# Mutating a nanobody against a bacterial thioesterase domain-containing protein

The target, a bacterial thioesterase domain-containing protein: MNPYEGGKRIAELGSKRINNLLISSSAAYLSDYINMPEAVWFGDNIPPTLVLEMTTSCINQGWNGIVNGGFTAKLIDLVGGTAAAVVADQQFDKMIVLKHSELDYHMAIPINKTILTVAQVESVEAENRAITTLVRVMSTDKTTVYTTGTLFLRIIDFVRLSNENSLRT

The starting nanobody: EVQLVESGGGVVQPGGSLRLSCAASGSISSRNIMAWYRQAPGKQRELVALIYSTGGGQSADSVKGRFTISRVNAKDTVYLQMNSLRPEDTALYYCYMAIFDRLGTNKYWGQGTLVTVSS

The two are predicted to dock like this:
């Protein structure tokens, strides 16, 4: 099965906002050897889906032989947040911010393992300006689910800093 | 173990209207997305419209403004209101449901209902 059939690299969507996000967040993903521009968007799938494939290594390690739990949380945030950002951009011409996340660690991820991080848009609530994404970090044959996350994001017009009255959800 | 049954297809003249229905039965969790797809002869199956369990609906660009998706969660039923029908809308229309669980997403298809737009 080819998990990338029918998809399009996130960097090739032609979206200025998504391209700017990839550029502005590049230090975050490159420092851990996460190649976010290679993630593949399946916008015509239901649920809408973003997939990133990577191979873990000692750069991602926590305890000897296994991936750092903090790295896994970052991976989930990046892939799940980007899936929501694409939806917010395409459907509302808006940005997103994370409001809440829930993570369940089921199994340790070995280093030197090729894994999939699969984010799916579970719900869009236009009235409440909310997007929920479900993220799974799994083996390439999809038989082992290492970690799951649910991200709760808000659709926003812009982010203002330096003044509480400028922060919006 | 989820079954989707479409109804409401038929033959209609250009400019006419039809309303498709799809009733879902079986073990259906509230965490789901319903959608309509269509496939014309010799063409690839394409998404027509989707609707989240929270009521956010979206139609494909090719039918935007003419087709509207809606659902009644208490009945696990999705509808597609098709207005201003054109000959190019002729296709087999499929109901689709994606149900989320811990290990993955389960995907279900109906058998389809035929819509023919011709004079």
């Amino acid at each position: 099965m080819n998990p990338y059939e029918g998809g399009k690299r996130i960097a090739e969507l032609g979206s200025k906002r998504i391209n700017n996000l990839l550029i502005s967040s590049s230090a975050a993903y490159l420092s851990d050897y996460i190649n976010m521009p290679e993630a593949v968007w399946f916008g015509d799938n239901i649920p809408p889906t973003l997939v990133l494939e990577m191979t873990t290594s000692c750069i991602n390690q926590g305890w000897n032989g296994i991936v750092n739990g903090g790295f896994t949380a970052k991976l989930i945030d990046l892939v799940g947040g980007t899936a929501a950002a694409v939806v917010a951009d395409q459907q509302f011409d808006k940005m997103i911010v994370l409001k809440h996340s829930e993570l369940d660690y089921h199994m340790a991820i070995p280093i030197n393992k090729t894994i999939l991080t699969v984010a799916q848009v579970e719900s869009v609530e236009a009235e409440n300006r909310a997007i929920t994404t479900l993220v799974r970090v799994m083996s390439t044959d999809k038989t082992t689910v290492y970690t799951t996350g649910t991200l709760f994001l808000r659709i926003i017009d812009f982010v203002r800093l330096s003044n509480e009255n400028s922060l919006r959800t | 173990e989820v079954q989707l049954v479409e109804s409401g297809g038929g033959v209609v003249q250009p400019g006419g209207s039809l309303r498709l229905s799809c009733a879902a039965s079986g073990s259906i969790s509230s965490r789901n997305i319903m959608a309509w797809y269509r496939q014309a002869p010799g063409k690839q199956r394409e998404l027509v419209a989707l609707i989240y369990s929270t009521g956010g609906g979206q139609s494909a660009d090719s039918v935007k403004g003419r087709f509207t998706i809606s659902r009644v969660n208490a009945k696990d039923t999705v509808y597609l209101q098709m207005n201003s029908l054109r000959p190019e809308d002729t296709a087999l229309y499929y109901c689709y449901m994606a149900i989320f669980d811990r290990l993955g997403t389960n995907k279900y298809w109906g058998q389809g209902t035929l819509v023919t737009v011709s004079s």

The site combined a target loop carrying Asp44, Ile46 and Pro47 with strand residues from Gln120 to Glu125 and around Arg136. Nanobody side chains from the framework and all three binding loops (CDRs) surrounded Ile46, while the CDRs also reached along the strands. Numbering is sequential along each chain, not by an antibody scheme.

Every structure and outcome here was computed, and none was measured. Each variant was built on, and compared with, the best design so far, called the template.

## D101E

Put simply, D101E made the nanobody stick far more tightly in the prediction. This CDR3 residue hydrogen-bonded through its backbone to target Arg136 both before and after, so its own contacts did not explain the gain. Nearby changes may have helped: binder Phe100 now packed against target Gln120, and binder Thr105 bonded to Arg136. The variant became the template.

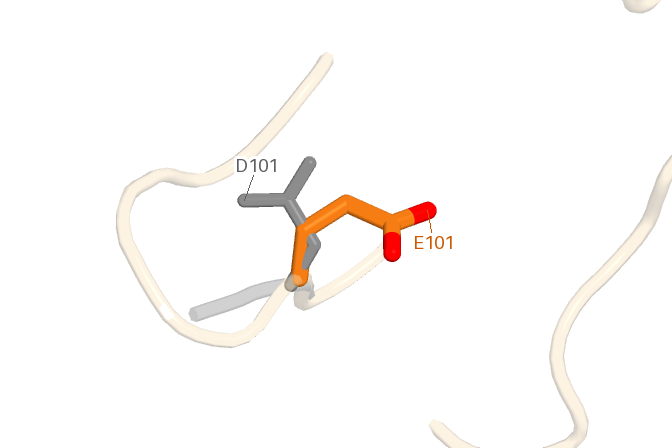
D101E, with the old side chain gray and the new one orange; target residues, blue in close-ups, are too distant to appear here. Only one of the repeated predictions is pictured each time, with dashes for its possible hydrogen bonds; some don't hold up in repeat predictions, and the text doesn't count them.

## G104Y

According to the prediction, G104Y left the binder about as good at holding the target. Tyrosine kept glycine's backbone hydrogen bond to target Arg136, and its ring found no steady partner, suggesting that this CDR3 position worked mainly through its backbone. The template kept glycine.

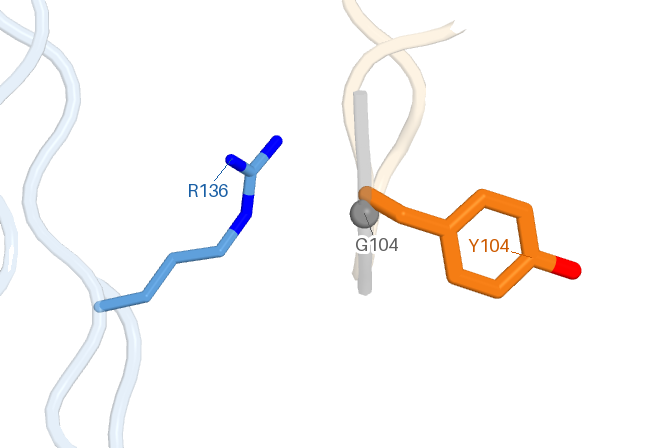
G104Y beside target Arg136.

## R31Y

The consequence of R31Y was a large loss in predicted binding. In CDR1, Arg31 had lain against target Glu122 and formed a salt bridge with it, which neutral tyrosine cannot do. The variant could not be placed reliably on the target, plausibly for want of that charge pair, and was dropped.

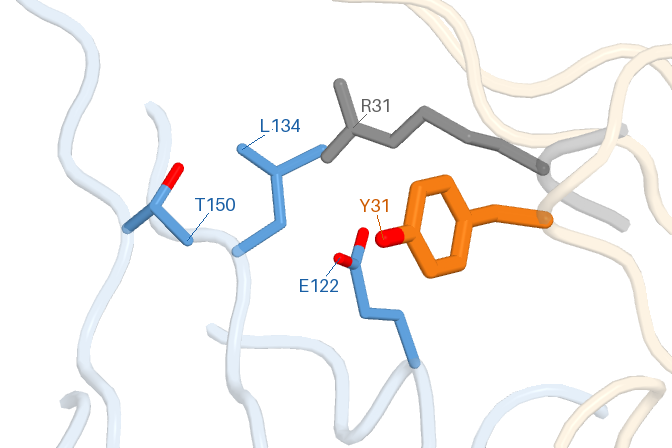
R31Y with target Glu122, Leu134 and Thr150.

## R102T

R102T made the modelled binder stick more tightly. Binder Arg102 had formed a salt bridge with target Asp104; threonine gave that up and made a backbone hydrogen bond to target Arg136. A shorter side chain may have let CDR3 settle better against the strand. The mutation was carried forward.

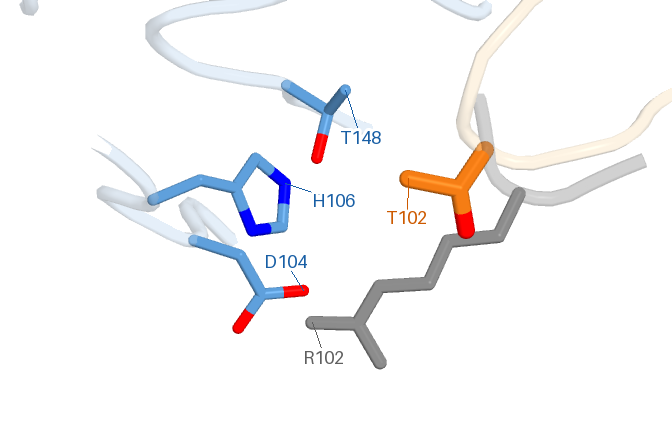
R102T with target Asp104, His106 and Thr148.

## Y52S

The prediction had Y52S holding the target less well. In CDR2, Tyr52 had spanned target Glu122, Ser123 and Val124, whereas serine reached only Ser123. The lost packing probably outweighed a new hydrogen bond between binder Thr54 and target Glu125, and the template stayed as it was.

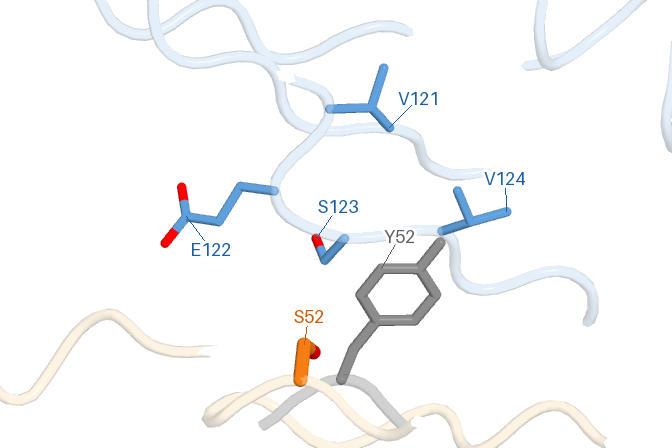
Y52S along target Val121, Glu122, Ser123 and Val124.

## T102E

For predicted complex formation, T102E made no real difference. Glutamate retained the backbone bond to target Arg136 and added packing and hydrogen bonds with target His106 and Thr148. It also put a negative charge near the target's Asp104, so repulsion may have cancelled the benefit. Threonine stayed.

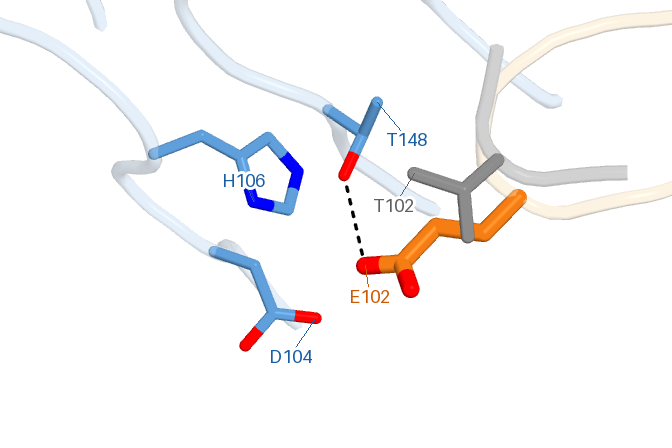
T102E with target Asp104, His106 and Thr148.

## L50Y

In short, L50Y tightened predicted binding. Leucine at this CDR2 position had touched only target Ile46. Tyrosine kept that contact, extended to target Pro48 and hydrogen-bonded to target Gln91, which lost its bond to binder Gln58. Framework Tyr37 also gained bonds to the backbone of target Asp44 and Ile46. Fuller coverage of the loop likely helped, and Tyr50 joined the template.

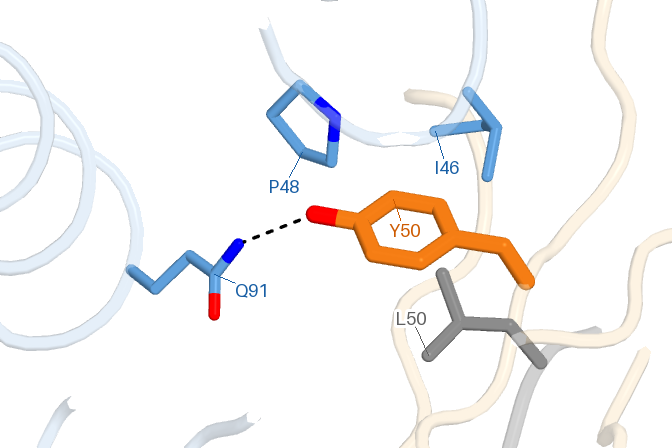
L50Y with target Ile46, Pro48 and Gln91.

## Y96W

As modelled, Y96W made the binder worse at holding the target. Tyr96 in CDR3 had both packed against target Ile46 and hydrogen-bonded to its backbone. Tryptophan preserved only the packing, and binder Tyr37 lost its bonds to the same loop. The mutation was set aside.

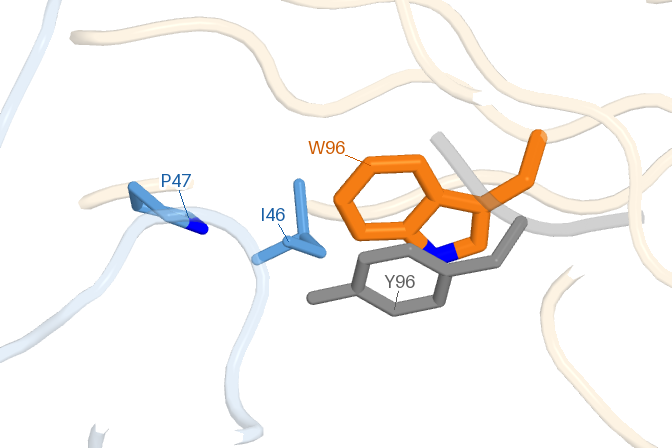
Y96W beside target Ile46 and Pro47.

## Y96I

Y96I brought a loss in computed binding. Isoleucine also touched target Ile46 without bonding to its backbone, and binder Tyr37 lost its bond to target Asp44. With both a larger and a smaller hydrophobic residue falling short, tyrosine's hydroxyl looked like the important feature. Tyr96 remained.

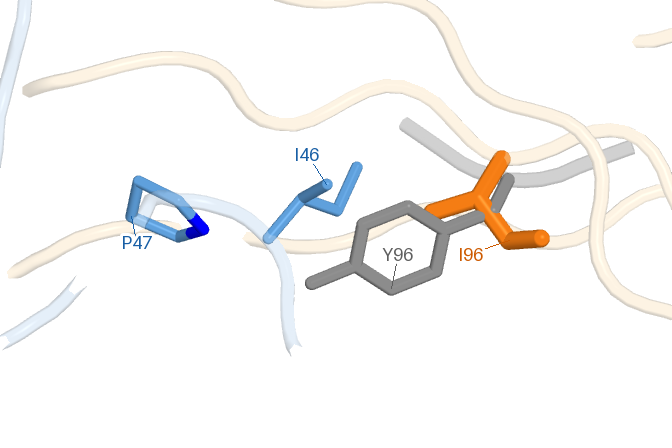
Y96I beside target Ile46 and Pro47.

## Q58R

With Q58R, the binder was predicted to stick much as before. Gln58 in CDR2 had rested against target Gln91, while arginine made no lasting contact, which suggests that this packing contributed little. The template was unchanged.

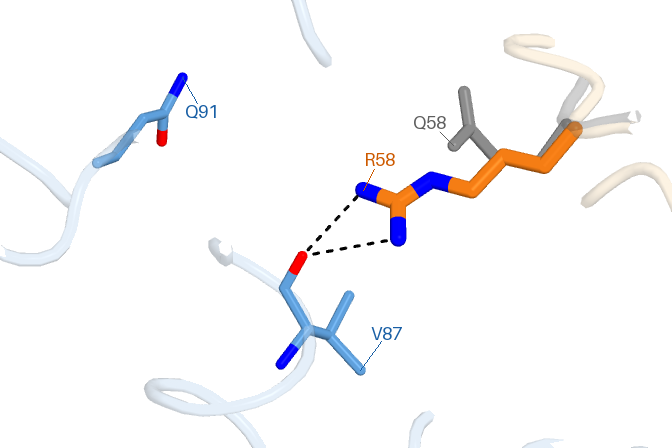
Q58R with target Val87 and Gln91.

## Y52R

According to the prediction, Y52R left the binder far worse at holding the target. Tyrosine had covered the target strand from Val121 to Val124, but with arginine no dependable complex emerged. A long, charged side chain may suit this partly hydrophobic stretch poorly, despite target Glu122 nearby. The variant was discarded.

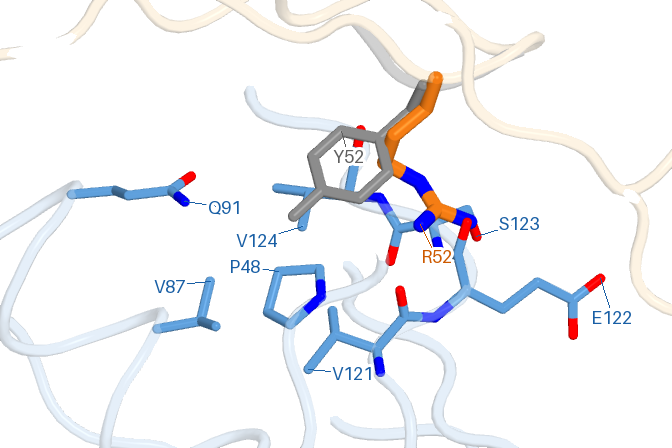
Y52R laid onto the template's pose, with target Pro48, Val87, Gln91 and Val121 to Val124.

## Y52W, L103G and T105S

Together, Y52W, L103G and T105S caused a large loss in predicted binding. In the template, Tyr52 had lain along target Val121 to Val124, Leu103 had touched target Val145, and Thr105 had met target Pro47 while bonding to Gln120 and Arg136. The variant's placement was too uncertain to read contacts from, and no single mutation could be blamed. None was kept.

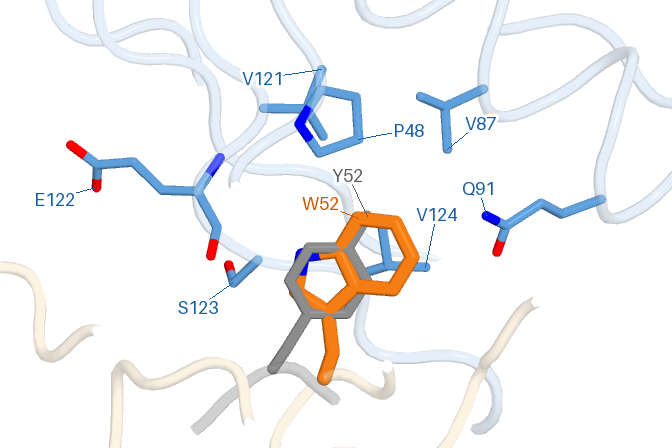
Y52W with target Pro48, Val87, Gln91 and Val121 to Val124.

## I33F

Put simply, I33F made the modelled binder stick far less tightly. Phenylalanine kept this CDR1 position's contacts with target Ile46 and Pro47 and added Pro48. However, binder Leu47, Tyr50 and Thr105 lost their packing against target Asp44, Pro48 and Pro47, respectively. The ring seemed to crowd its neighbours off the loop, and isoleucine stayed.

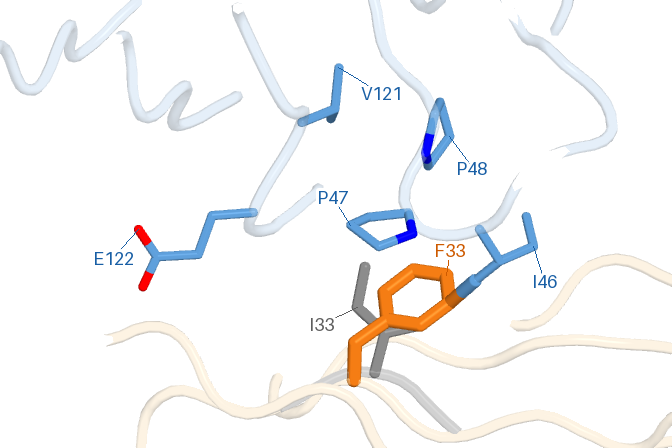
I33F with target Ile46, Pro47, Pro48, Val121 and Glu122.

## Y52T, L103F and G104Q

In the prediction, Y52T, L103F and G104Q made the binder better at holding the target. Thr52 gave up tyrosine's contact with target Val121 but still covered Glu122 to Val124. It also hydrogen-bonded to the backbone of Val124, as did binder Gly56.

In CDR3, Phe103 reached target His106 and Thr148 as well as leucine's old partner, Val145, while Gln104 kept the backbone bond to target Arg136. Either the new CDR2 bonds or the broader CDR3 packing could explain the gain, but no mutation was tested alone. All three entered the template.

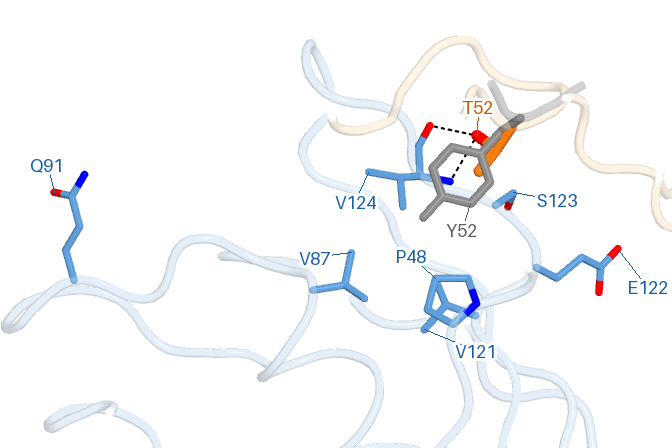
Y52T with target Pro48, Val87, Gln91 and Val121 to Val124.

## Y50S

The result of Y50S was a large loss in computed binding. Serine still touched target Ile46 but no longer reached Pro48, and binder Thr52 and Thr54 lost packing against target Val124 and Ser123, respectively. Like the comparison with leucine, this suggested that position 50 benefited from tyrosine's reach. The template kept Tyr50.

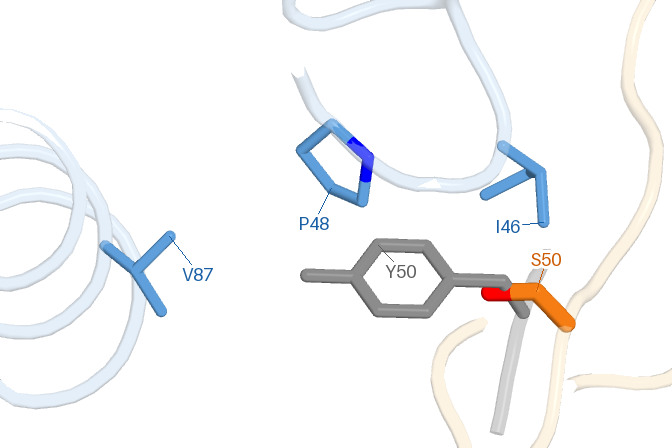
Y50S with target Ile46, Pro48 and Val87.

## T54S

T54S left the binder sticking about as tightly in the prediction. Serine stayed against target Glu125 but lacked threonine's packing with Ser123 and its hydrogen bond to the Val124 backbone. Those CDR2 contacts appeared dispensable, though with nothing gained, threonine remained.

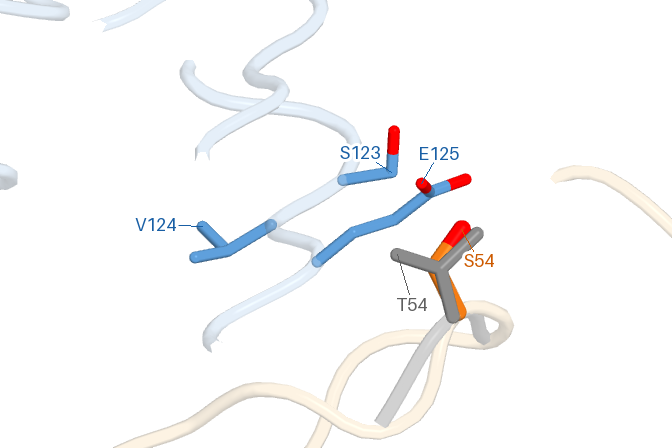
T54S with target Ser123, Val124 and Glu125.

## A35I

As computed, A35I made the binder far worse at holding the target. Binder Ala35 had only grazed target Ile46, and with isoleucine there was no trustworthy bound arrangement. The branched side chain may have taken space that Ile46 needed. Alanine was retained.

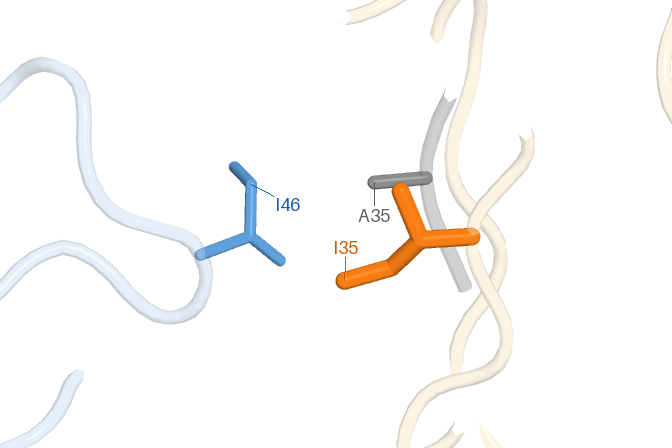
A35I beside target Ile46.

## The resulting design

The best design overall: EVQLVESGGGVVQPGGSLRLSCAASGSISSRNIMAWYRQAPGKQRELVAYITSTGGGQSADSVKGRFTISRVNAKDTVYLQMNSLRPEDTALYYCYMAIFETFQTNKYWGQGTLVTVSS

It carried L50Y, Y52T, D101E, R102T, L103F and G104Q. Its predicted binding was far better than the starting nanobody's, and its interface was modelled with confidence.

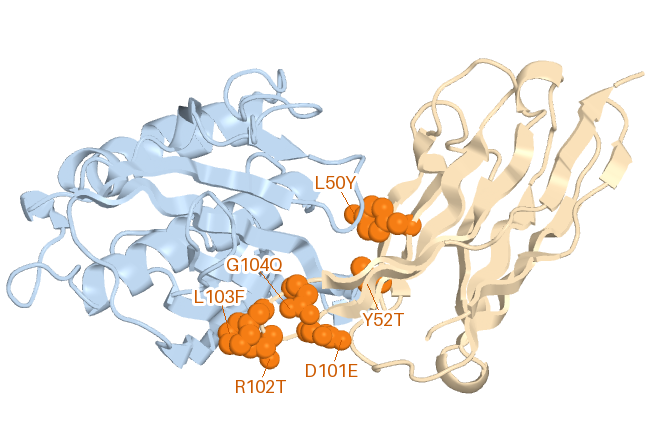
The whole final complex, with the target pale blue, the binder pale orange and the mutated side chains as orange spheres.

## What this target wants from a binder

The predictions favored a snug enclosure for the target's Ile46 loop: binder Tyr50 for reach, Tyr96 for a hydrogen bond to the loop backbone, a moderate-sized Ile33 and a small Ala35, alongside framework Tyr37 and Leu47.

Along the target strands, they favored a positive Arg31 opposite Glu122, and a neutral residue at binder position 52 that could cover Glu122 to Val124, as tyrosine and threonine did. In CDR3, whose backbone bonded to target Arg136, they preferred glutamate to aspartate at 101 and threonine to arginine at 102, where glutamate did about as well as threonine. Binder Thr52, Phe103 and Gln104 were supported only as a set, while positions 54, 58 and 104 tolerated the substitutions tried.

The predictions argued against extra bulk at binder positions 33 and 35, serine at 50 or 52, arginine at 52, and giving up the charge at 31 or the hydroxyl at 96.